# Design review: a nanobody against a HicB-like antitoxin protein

Target, the HicB-like antitoxin domain-containing protein from Dehalococcoides mccartyi: METISKNLDYYMGLPYTVVIEPDEDNDGGTYYVARALELTGCIGDGDTPEEALESLAIHKRMWIESQLADGASIPEPQQKFNDYTKLIA

Starting nanobody: QVQLVESGGGLVRPGGSLRLSCAASGSSISFYAVGWYRQAPGKQRELVARIGLIDNTKYADSVKGRFTISRDNAKNAVYLQMNSLKPEDTAVYYCNAKDLYEGFDSYWGQGTQVTVSS

Predicted complex (target, then binder):
């Protein structure tokens, strides 16, 4: 039985909850922010939802690396969902 | 709360270059999406360039290929390198920092004048 270490790859593989929010630019356009809800302060941004998600993925890696370097605990997704089924029913 | 001070404006001949600086204090510039905007007399303020949290950039069509936005987190500053300047680029240039973490608040500098003239 192998011991599983909670390293960068472990956290990058966890199913964190992602929400994408539009925001208005100062020039009337739309800007997007993607957030990993369990990871306070871990966000990405861009001119499209796709760019915001790409930004989030890069920022999430950096965020987790920083927490690991500091010896800080990193939140894990608590449960997959409270959930999708209740919202539909 | 971040404070922004622009510098580097001036008078330059067509075809010349300027580098604008936006120095930040009170907070790290790395936490903001930062944009350069410009406003000529009698016109509305328009976006010139923006740099996001991971250095993703966007440019107005009128400056694409001539202007370059960059961020230096160590100096807590954002720059706009302006090459091949035209009279149409004459304006007051403003730096804007947008807080994407809390409330989406915008912070503006007081502006720096760029004049492109013979």
């Amino acid at each position: 039985m192998e011991t599983i270490s909670k390293n960068l790859d472990y956290y990058m593989g966890l199913p964190y909850t992602v929400v994408i929010e539009p925001d208005e630019d100062n020039d009337g356009g739309t800007y997007y922010v993607a957030r990993a809800l369990e990871l306070t302060g871990c966000i990405g941004d861009g001119d499209t939802p796709e760019e915001a998600l790409e930004s989030l993925a890069i920022h999430k890696r950096m965020w987790i690396e920083s927490q690991l370097a500091d010896g800080a605990s990193i939140p894990e997704p608590q449960q997959k969902f409270n959930d999708y089924t209740k919202l539909i029913a | 709360q971040v404070q922004l001070v622009e510098s580097g404006g001036g008078l330059v001949r067509p075809g010349g270059s300027l580098r604008l600086s936006c120095a930040a204090s009170g907070s790290s510039i790395s936490f903001y999406a930062v944009g350069w905007y410009r406003q000529a007399p009698g016109k509305q303020r328009e976006l010139v360039a923006r740099i996001g949290l991971i250095d993703n950039t966007k440019y107005a069509d009128s400056v694409k290929g001539r202007f370059t936005i960059s961020r230096d987190n160590a100096k807590n500053a954002v720059y706009l390198q302006m090459n091949s300047l035209k009279p149409e680029d004459t304006a007051v240039y403003y730096c804007n920092a947008k807080d994407l973490y809390e409330g989406f608040d915008s912070y503006w500098g007081q502006g720096t004048q760029v004049t492109v003239s013979s």

The site spans a strand surface carrying target Tyr31, Val33, Arg35, Ile43 and Asp45, and a helix carrying target Ser55 and Ile58. Acidic groups such as target Asp23 and Asp47 flank the nonpolar ones. The starting binder engages mainly through CDR2 and CDR3. Numbering runs sequentially along each chain and follows no antibody scheme, and residues belong to the binder unless marked as the target's.

All structures and outcomes here are predictions from a structural model, plausible but untested by experiment. Each round is compared with the parent sequence, the best design up to that point.

1. Once R50D/K58R/L100I is made, the binder is predicted to grip the target far more loosely than the parent sequence does. In the parent, Arg50 and Lys58 meet target Asp47, the arginine through a salt bridge, and Leu100 rests on target Tyr31, Val33 and Asp45. The variant cannot be placed reliably. An aspartate facing target Asp47 could be repelled, but the three mutations cannot be judged separately.

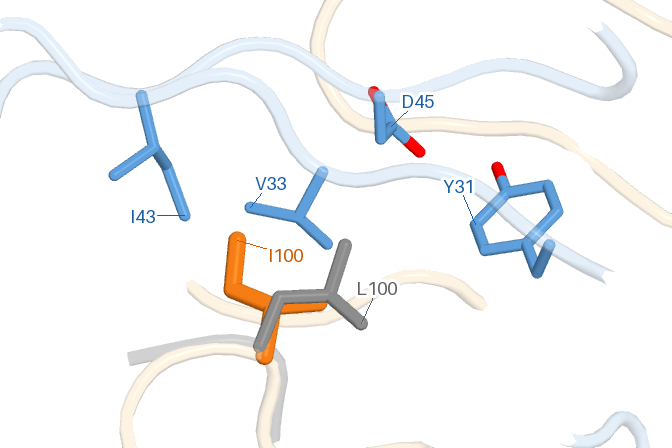
L100I, with the variant laid onto the parent's pose, showing the old side chain in gray, the new in orange, and target Tyr31, Val33, Ile43 and Asp45 in blue. Throughout, dashed lines are the polar contacts of just the one model drawn; only those that persist from model to model count as bonds in the text.

2. If S106N is introduced, predicted binding stays about the same. Ser106 in CDR3 has no lasting partner, whereas the longer asparagine hydrogen-bonds to target Asn26, and Phe104 gains contact with target Glu21. The new bond may do little more than replace bonds to water. The parent sequence is unchanged.

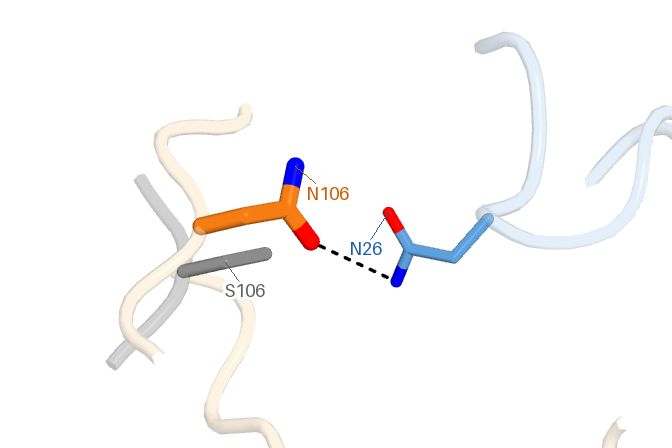
S106N beside target Asn26.

3. It would seem that Y101L leaves modelled affinity where it was. Tyr101 in CDR3 lies against target Gly41 and Ile43. Leucine gives up that packing but makes a backbone hydrogen bond to target Arg35, while binder Phe31 picks up target Gly41 and binder Phe104 reaches target Glu21. These gains may offset the loss of the ring. The mutation is not kept.

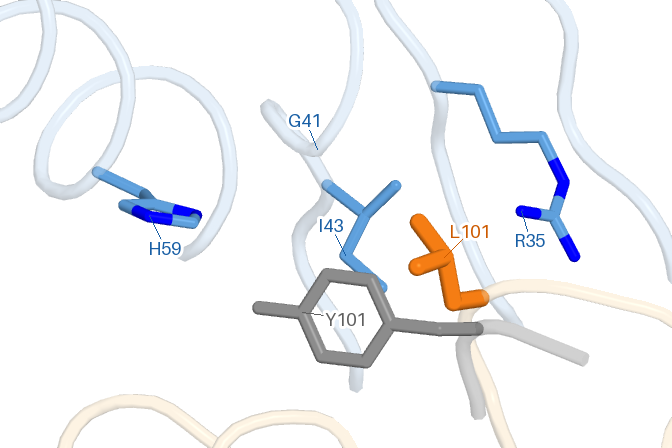
Y101L with target Arg35, Gly41, Ile43 and His59.

4. Once L100W is made, the binder is expected to hold the target much more loosely. Leu100 in CDR3 combines its packing around target Tyr31 and Val33 with a backbone hydrogen bond to target Arg35. With tryptophan, no dependable binding arrangement emerges, which suggests that the indole is too bulky for the space leucine fills. Leucine stays.

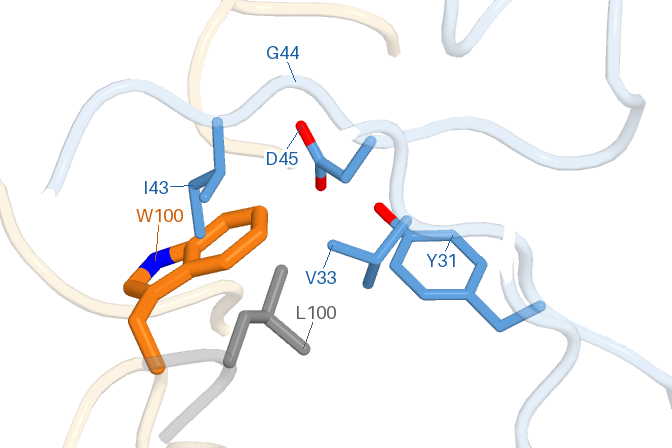
L100W, laid onto the parent's pose, with target Tyr31, Val33, Ile43, Gly44 and Asp45.

5. If G52N is introduced, computed binding hardly changes. Gly52 in CDR2 only grazes target Tyr31 and Asp45. Asparagine settles against target Asp45 and hydrogen-bonds to its backbone, and Leu53 gains contact with target His59. However, Asn56 loses its own bond to that backbone, so one amide seems simply to take over from another. The parent sequence stands.

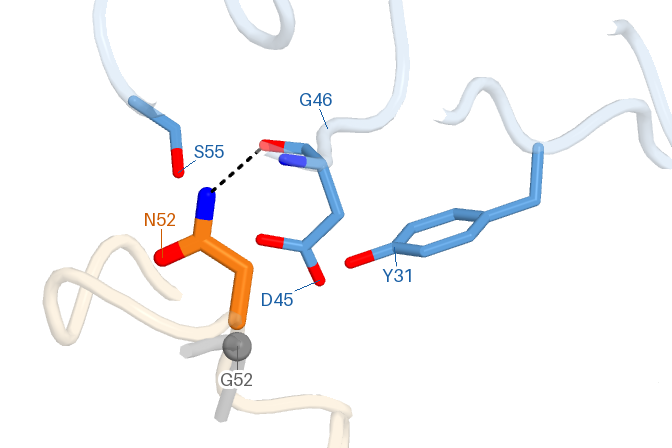
G52N with target Tyr31, Asp45, Gly46 and Ser55.

6. N56H appears to leave predicted affinity about level. The hydrogen bond from Asn56 in CDR2 to the backbone of target Asp45 disappears, and histidine only brushes target Asp45 and Glu51. That bond alone therefore seems to contribute little. Histidine is not adopted.

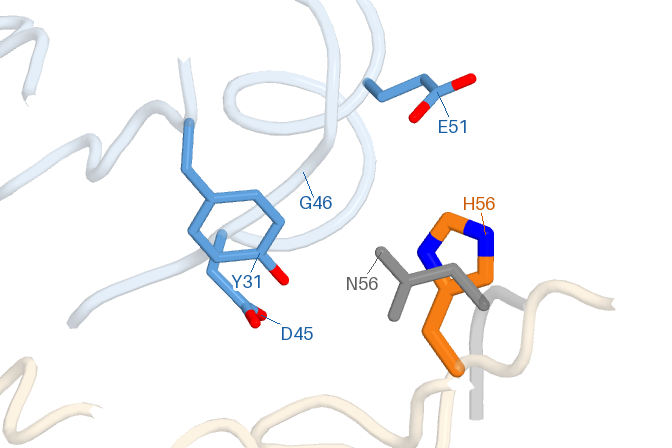
N56H with target Tyr31, Asp45, Gly46 and Glu51.

7. Once N56Q is made, the binder is predicted to grip more tightly than the parent sequence does. Glutamine keeps the bond to the backbone of target Asp45 and adds one to its side chain, while Phe104 gains contact with target Glu21. The extra methylene probably gives the amide the reach to serve both partners. N56Q is carried forward.

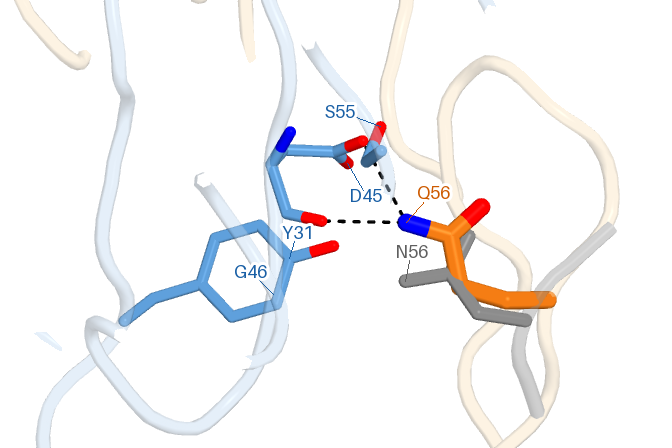
N56Q with target Tyr31, Asp45, Gly46 and Ser55.

8. If Y101R is introduced, binding is expected to weaken sharply. Packing against target Gly41 and Ile43 gives way to a backbone hydrogen bond to target Arg35, and framework Arg45 loses the salt bridge it makes with target Asp27 in the current parent. Leucine makes the same local exchange at no evident cost, so the likelier problem is a positive charge near nonpolar surface and target Arg35. Tyrosine stays.

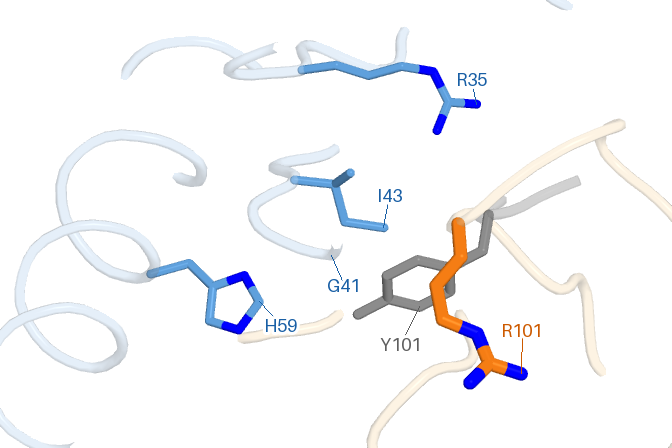
Y101R with target Arg35, Gly41, Ile43 and His59.

9. It would seem that R50S leaves computed affinity lower. Arg50 in CDR2 lies along target Tyr31 and pairs with target Asp47, and the short, neutral serine does neither. The bridge from Arg45 to target Asp27 also goes. A new hydrogen bond from Tyr101 to the backbone of target Gly41 apparently fails to compensate, and arginine is retained.

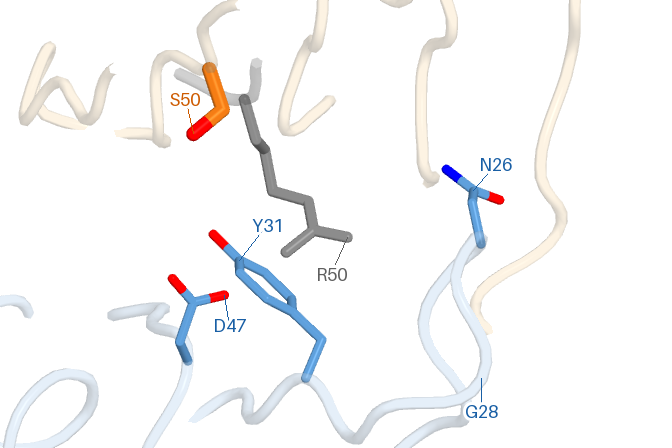
R50S with target Asn26, Gly28, Tyr31 and Asp47.

10. Once A33G/L53N/K58Y is made, the modelled grip loosens. The binder sits differently, and position 33 in CDR1 loses its contact with target Tyr31. Leu53 lies against target Ile43 and Asp45, with a backbone bond to the latter, whereas Asn53 touches target Gly41. Tyr58 trades the lysine's salt bridge with target Asp47 for contact with target Tyr31. Lost nonpolar packing and lost charge pairing could both contribute, and the set is dropped.

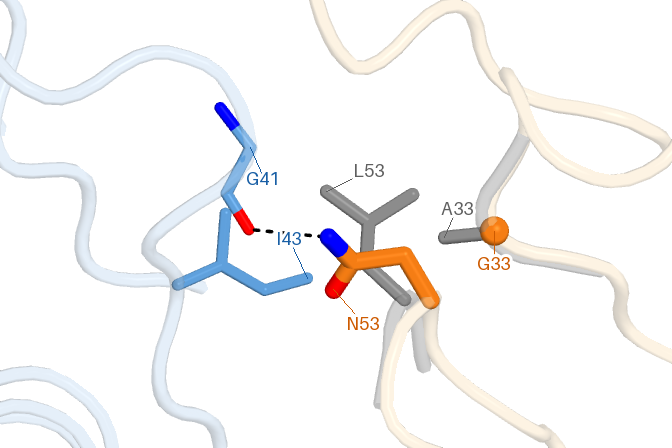
L53N and A33G, with the old binder laid onto the new pose, beside target Gly41 and Ile43.

11. If R50K/Q56Y/K98R is introduced, predicted binding weakens greatly. Lys50 pairs with target Asp25 and Asp47 but lacks the arginine's packing on target Tyr31. Tyr56 exchanges the bonds to target Asp45 for contacts with target Tyr31, Gly46 and Asp47. Arg98 in CDR3 keeps the salt bridge to target Asp23 and adds hydrogen bonds to target Glu24 and Asn26. Elsewhere, Leu53 loses packing on target Asp45, as does Ile54 on target Ser55. With so much gained as well as lost, the contacts do not explain the size of the drop. None of the three is kept.

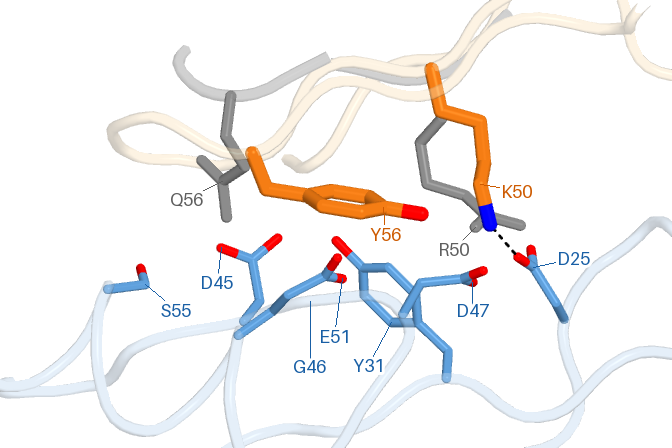
Q56Y and R50K with target Asp25, Tyr31, Asp45, Gly46, Asp47, Glu51 and Ser55.

12. I54M appears to leave predicted affinity higher. Ile54 in CDR2 meets the helix at target Ser55 and Ile58. Methionine keeps both contacts and extends to target His59, probably because a longer, unbranched side chain can follow more of the helix surface. I54M joins N56Q in the parent sequence.

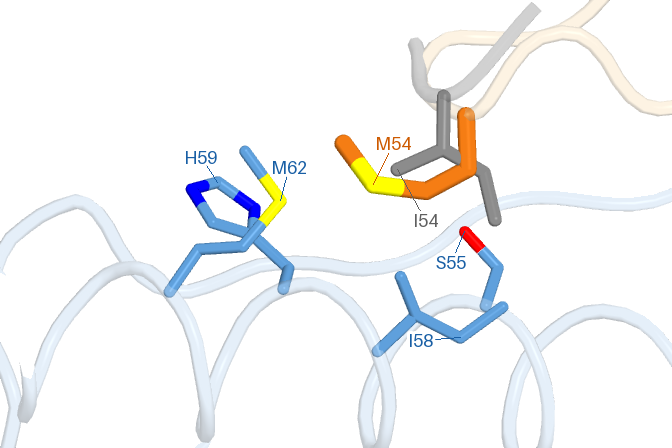
I54M with target Ser55, Ile58, His59 and Met62.

13. Once F104Y is made, the binder is expected to hold on about as tightly as before. Phe104 in CDR3 rests on target Glu21, Asp23 and Val33. Tyrosine keeps the latter two contacts and hydrogen-bonds to target Glu21 and Arg35, while Lys98 gains a bond to the backbone of target Glu24. The cost of stripping water from these polar groups may cancel the gain. Phenylalanine stays.

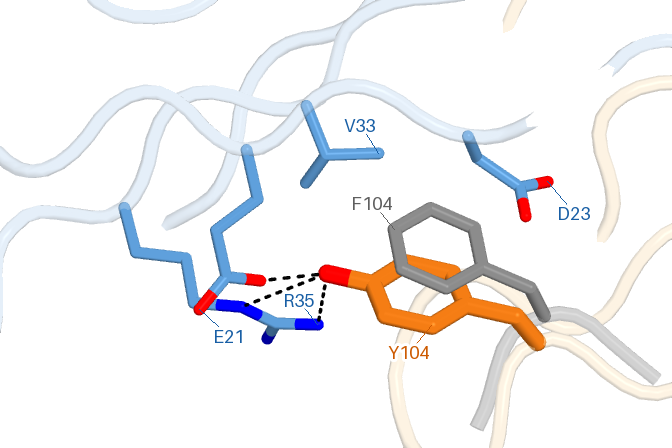
F104Y with target Glu21, Asp23, Val33 and Arg35.

14. If G52N/D105Y/S106N is introduced, binding is predicted to improve. Asn52 adds packing on target Asp45 and a bond to its backbone, while Gln56 loses its bonds to that residue. Asn106 and Arg45 gain hydrogen bonds to target Asn26, and Lys98 loses its bridge to target Asp23 but gains contact with target Tyr31. Position 105 in CDR3 has no stable target contact before or after, though removing its negative charge may help near so acidic a site. G52N and S106N are each neutral on the starting sequence, so the gain could come from D105Y, the combination or the changed parent. All three are carried forward.

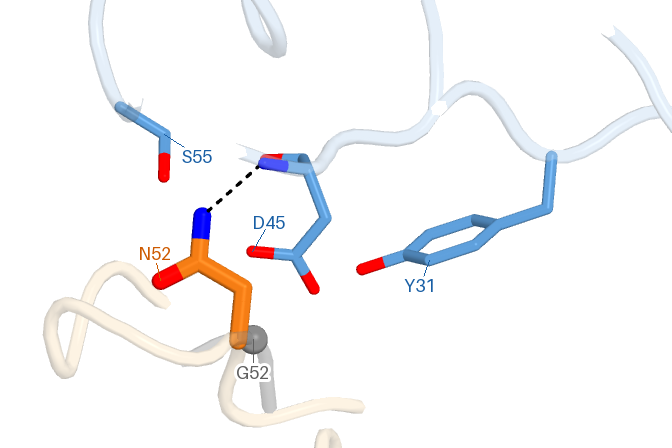
G52N with target Tyr31, Asp45 and Ser55.

15. It would seem that N52Y/K58N/G103D leaves modelled affinity far lower. In the parent, Asn52 bonds to the backbone of target Asp45, Lys58 now pairs with target Glu51, and Gly103 skims target Arg35. The variant has no trustworthy placement. Crowding at 52, a lost salt bridge and a stiffer, more acidic CDR3 are all possible causes. The set is discarded.

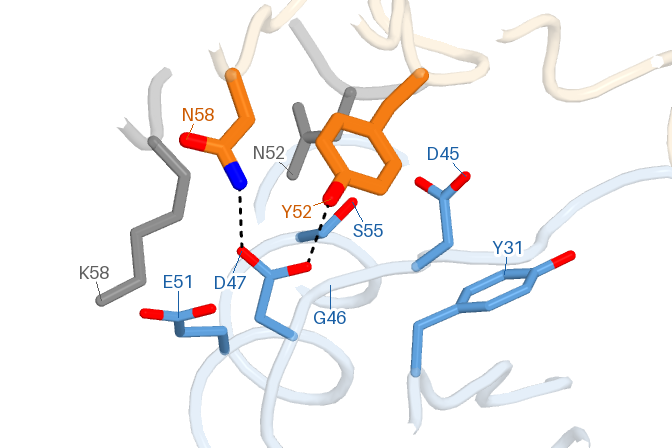
N52Y and K58N with target Tyr31, Asp45, Gly46, Asp47, Glu51 and Ser55.

16. Once Y101E is made, the predicted grip is far looser. Tyr101 covers target Gly41 and Ile43 and has a backbone bond to target Arg35, whereas the glutamate variant finds no convincing fit. With leucine tolerated and both charges costly, this position seems to need an uncharged, largely nonpolar side chain. Tyrosine is retained.

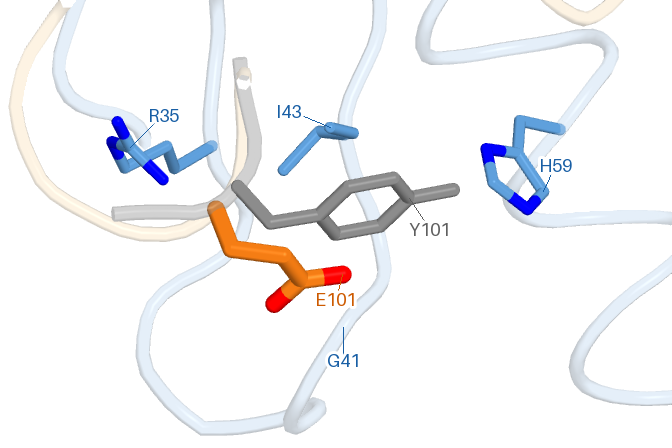
Y101E with target Arg35, Gly41, Ile43 and His59.

17. If K58R/K98T/L100D is introduced, computed binding falls steeply. The parent pairs Lys58 with target Glu51 and Lys98 with target Asp25, and sets Leu100 against target Tyr31, Val33 and Asp45. The variant's complex is too uncertain to read. Removing a positive charge and placing a carboxylate beside target Asp45 both look unfavorable, though neither is tested alone. The parent sequence stands.

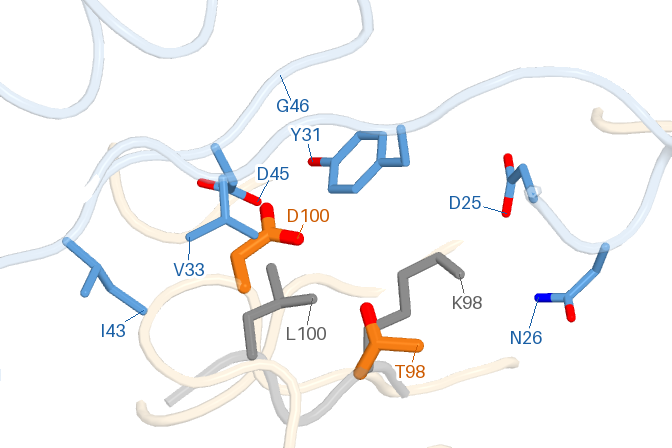
L100D and K98T, laid onto the parent's pose, with target Asp25, Asn26, Tyr31, Val33, Ile43, Asp45 and Gly46.

18. R50K/N52Y/L100Y appears to leave predicted affinity much lower. In the parent, Arg50 bridges target Asp25 and Asp47, while Asn52 and Leu100 both press against target Asp45. No reliable arrangement is found for the variant. Two added rings may overfill this region, in line with L100W, but the share of each mutation is unknown. None is adopted.

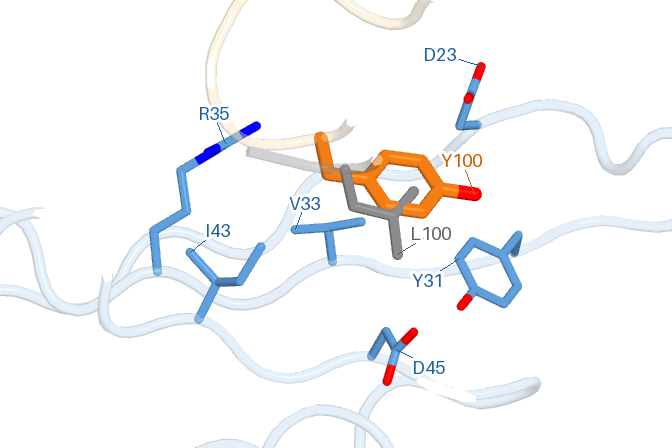
L100Y with target Asp23, Tyr31, Val33, Arg35, Ile43 and Asp45.

19. Once L53Y is made, the binder is expected to grip far more loosely. Leu53 in CDR2 fits against target Ile43 and Asp45 and makes a backbone hydrogen bond to the latter. With tyrosine, the binder cannot be positioned with any certainty, perhaps because the large, rigid ring pushes the loop off the strand. Leucine stays.

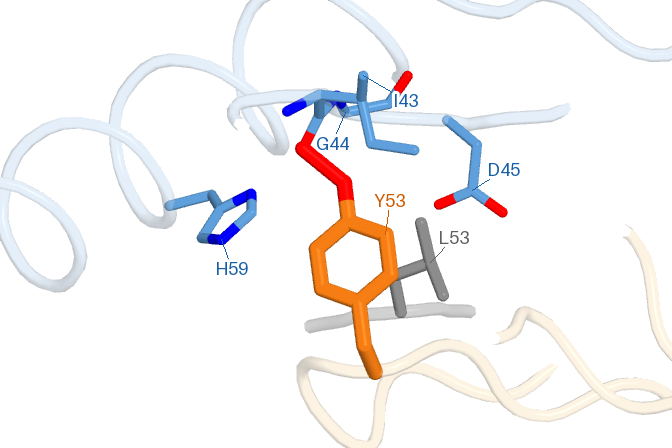
L53Y with target Ile43, Gly44, Asp45 and His59.

The best design overall comes from round 14 and carries G52N/I54M/N56Q/D105Y/S106N. It is predicted to bind far better than the starting nanobody, and its interface is modelled with confidence.

Final sequence: QVQLVESGGGLVRPGGSLRLSCAASGSSISFYAVGWYRQAPGKQRELVARINLMDQTKYADSVKGRFTISRDNAKNAVYLQMNSLKPEDTAVYYCNAKDLYEGFYNYWGQGTQVTVSS

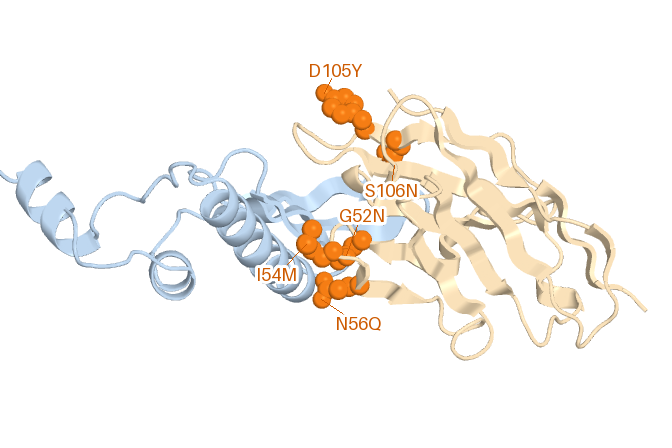
The whole final complex, with the target in pale blue, the binder in pale orange, and side chains that differ from the start as orange spheres.

The predictions favor a binder that covers the strand surface with closely fitting nonpolar side chains: Leu100 on target Tyr31 and Val33, Leu53 on target Ile43, and an uncharged residue such as tyrosine or leucine at 101. Either phenylalanine or tyrosine serves at 104, and methionine at 54 suits the target helix better than isoleucine.

Around that core, they favor positive charges and amides. Arg50 pairs with target Asp25 and Asp47, Lys58 with target Glu51, and Lys98 with target Asp25, although only Arg50 is tested alone. An amide in CDR2 engages target Asp45, a role that passes from Gln56 to Asn52 in the final design, while Asn106 and framework Tyr37, Arg45 and Trp108 gather around target Asn26. An added hydrogen bond is often not enough by itself to raise predicted affinity. The changes to avoid, on these predictions, are large aromatic rings at 53 or 100, a charge of either sign at 101, and a short neutral residue in place of Arg50.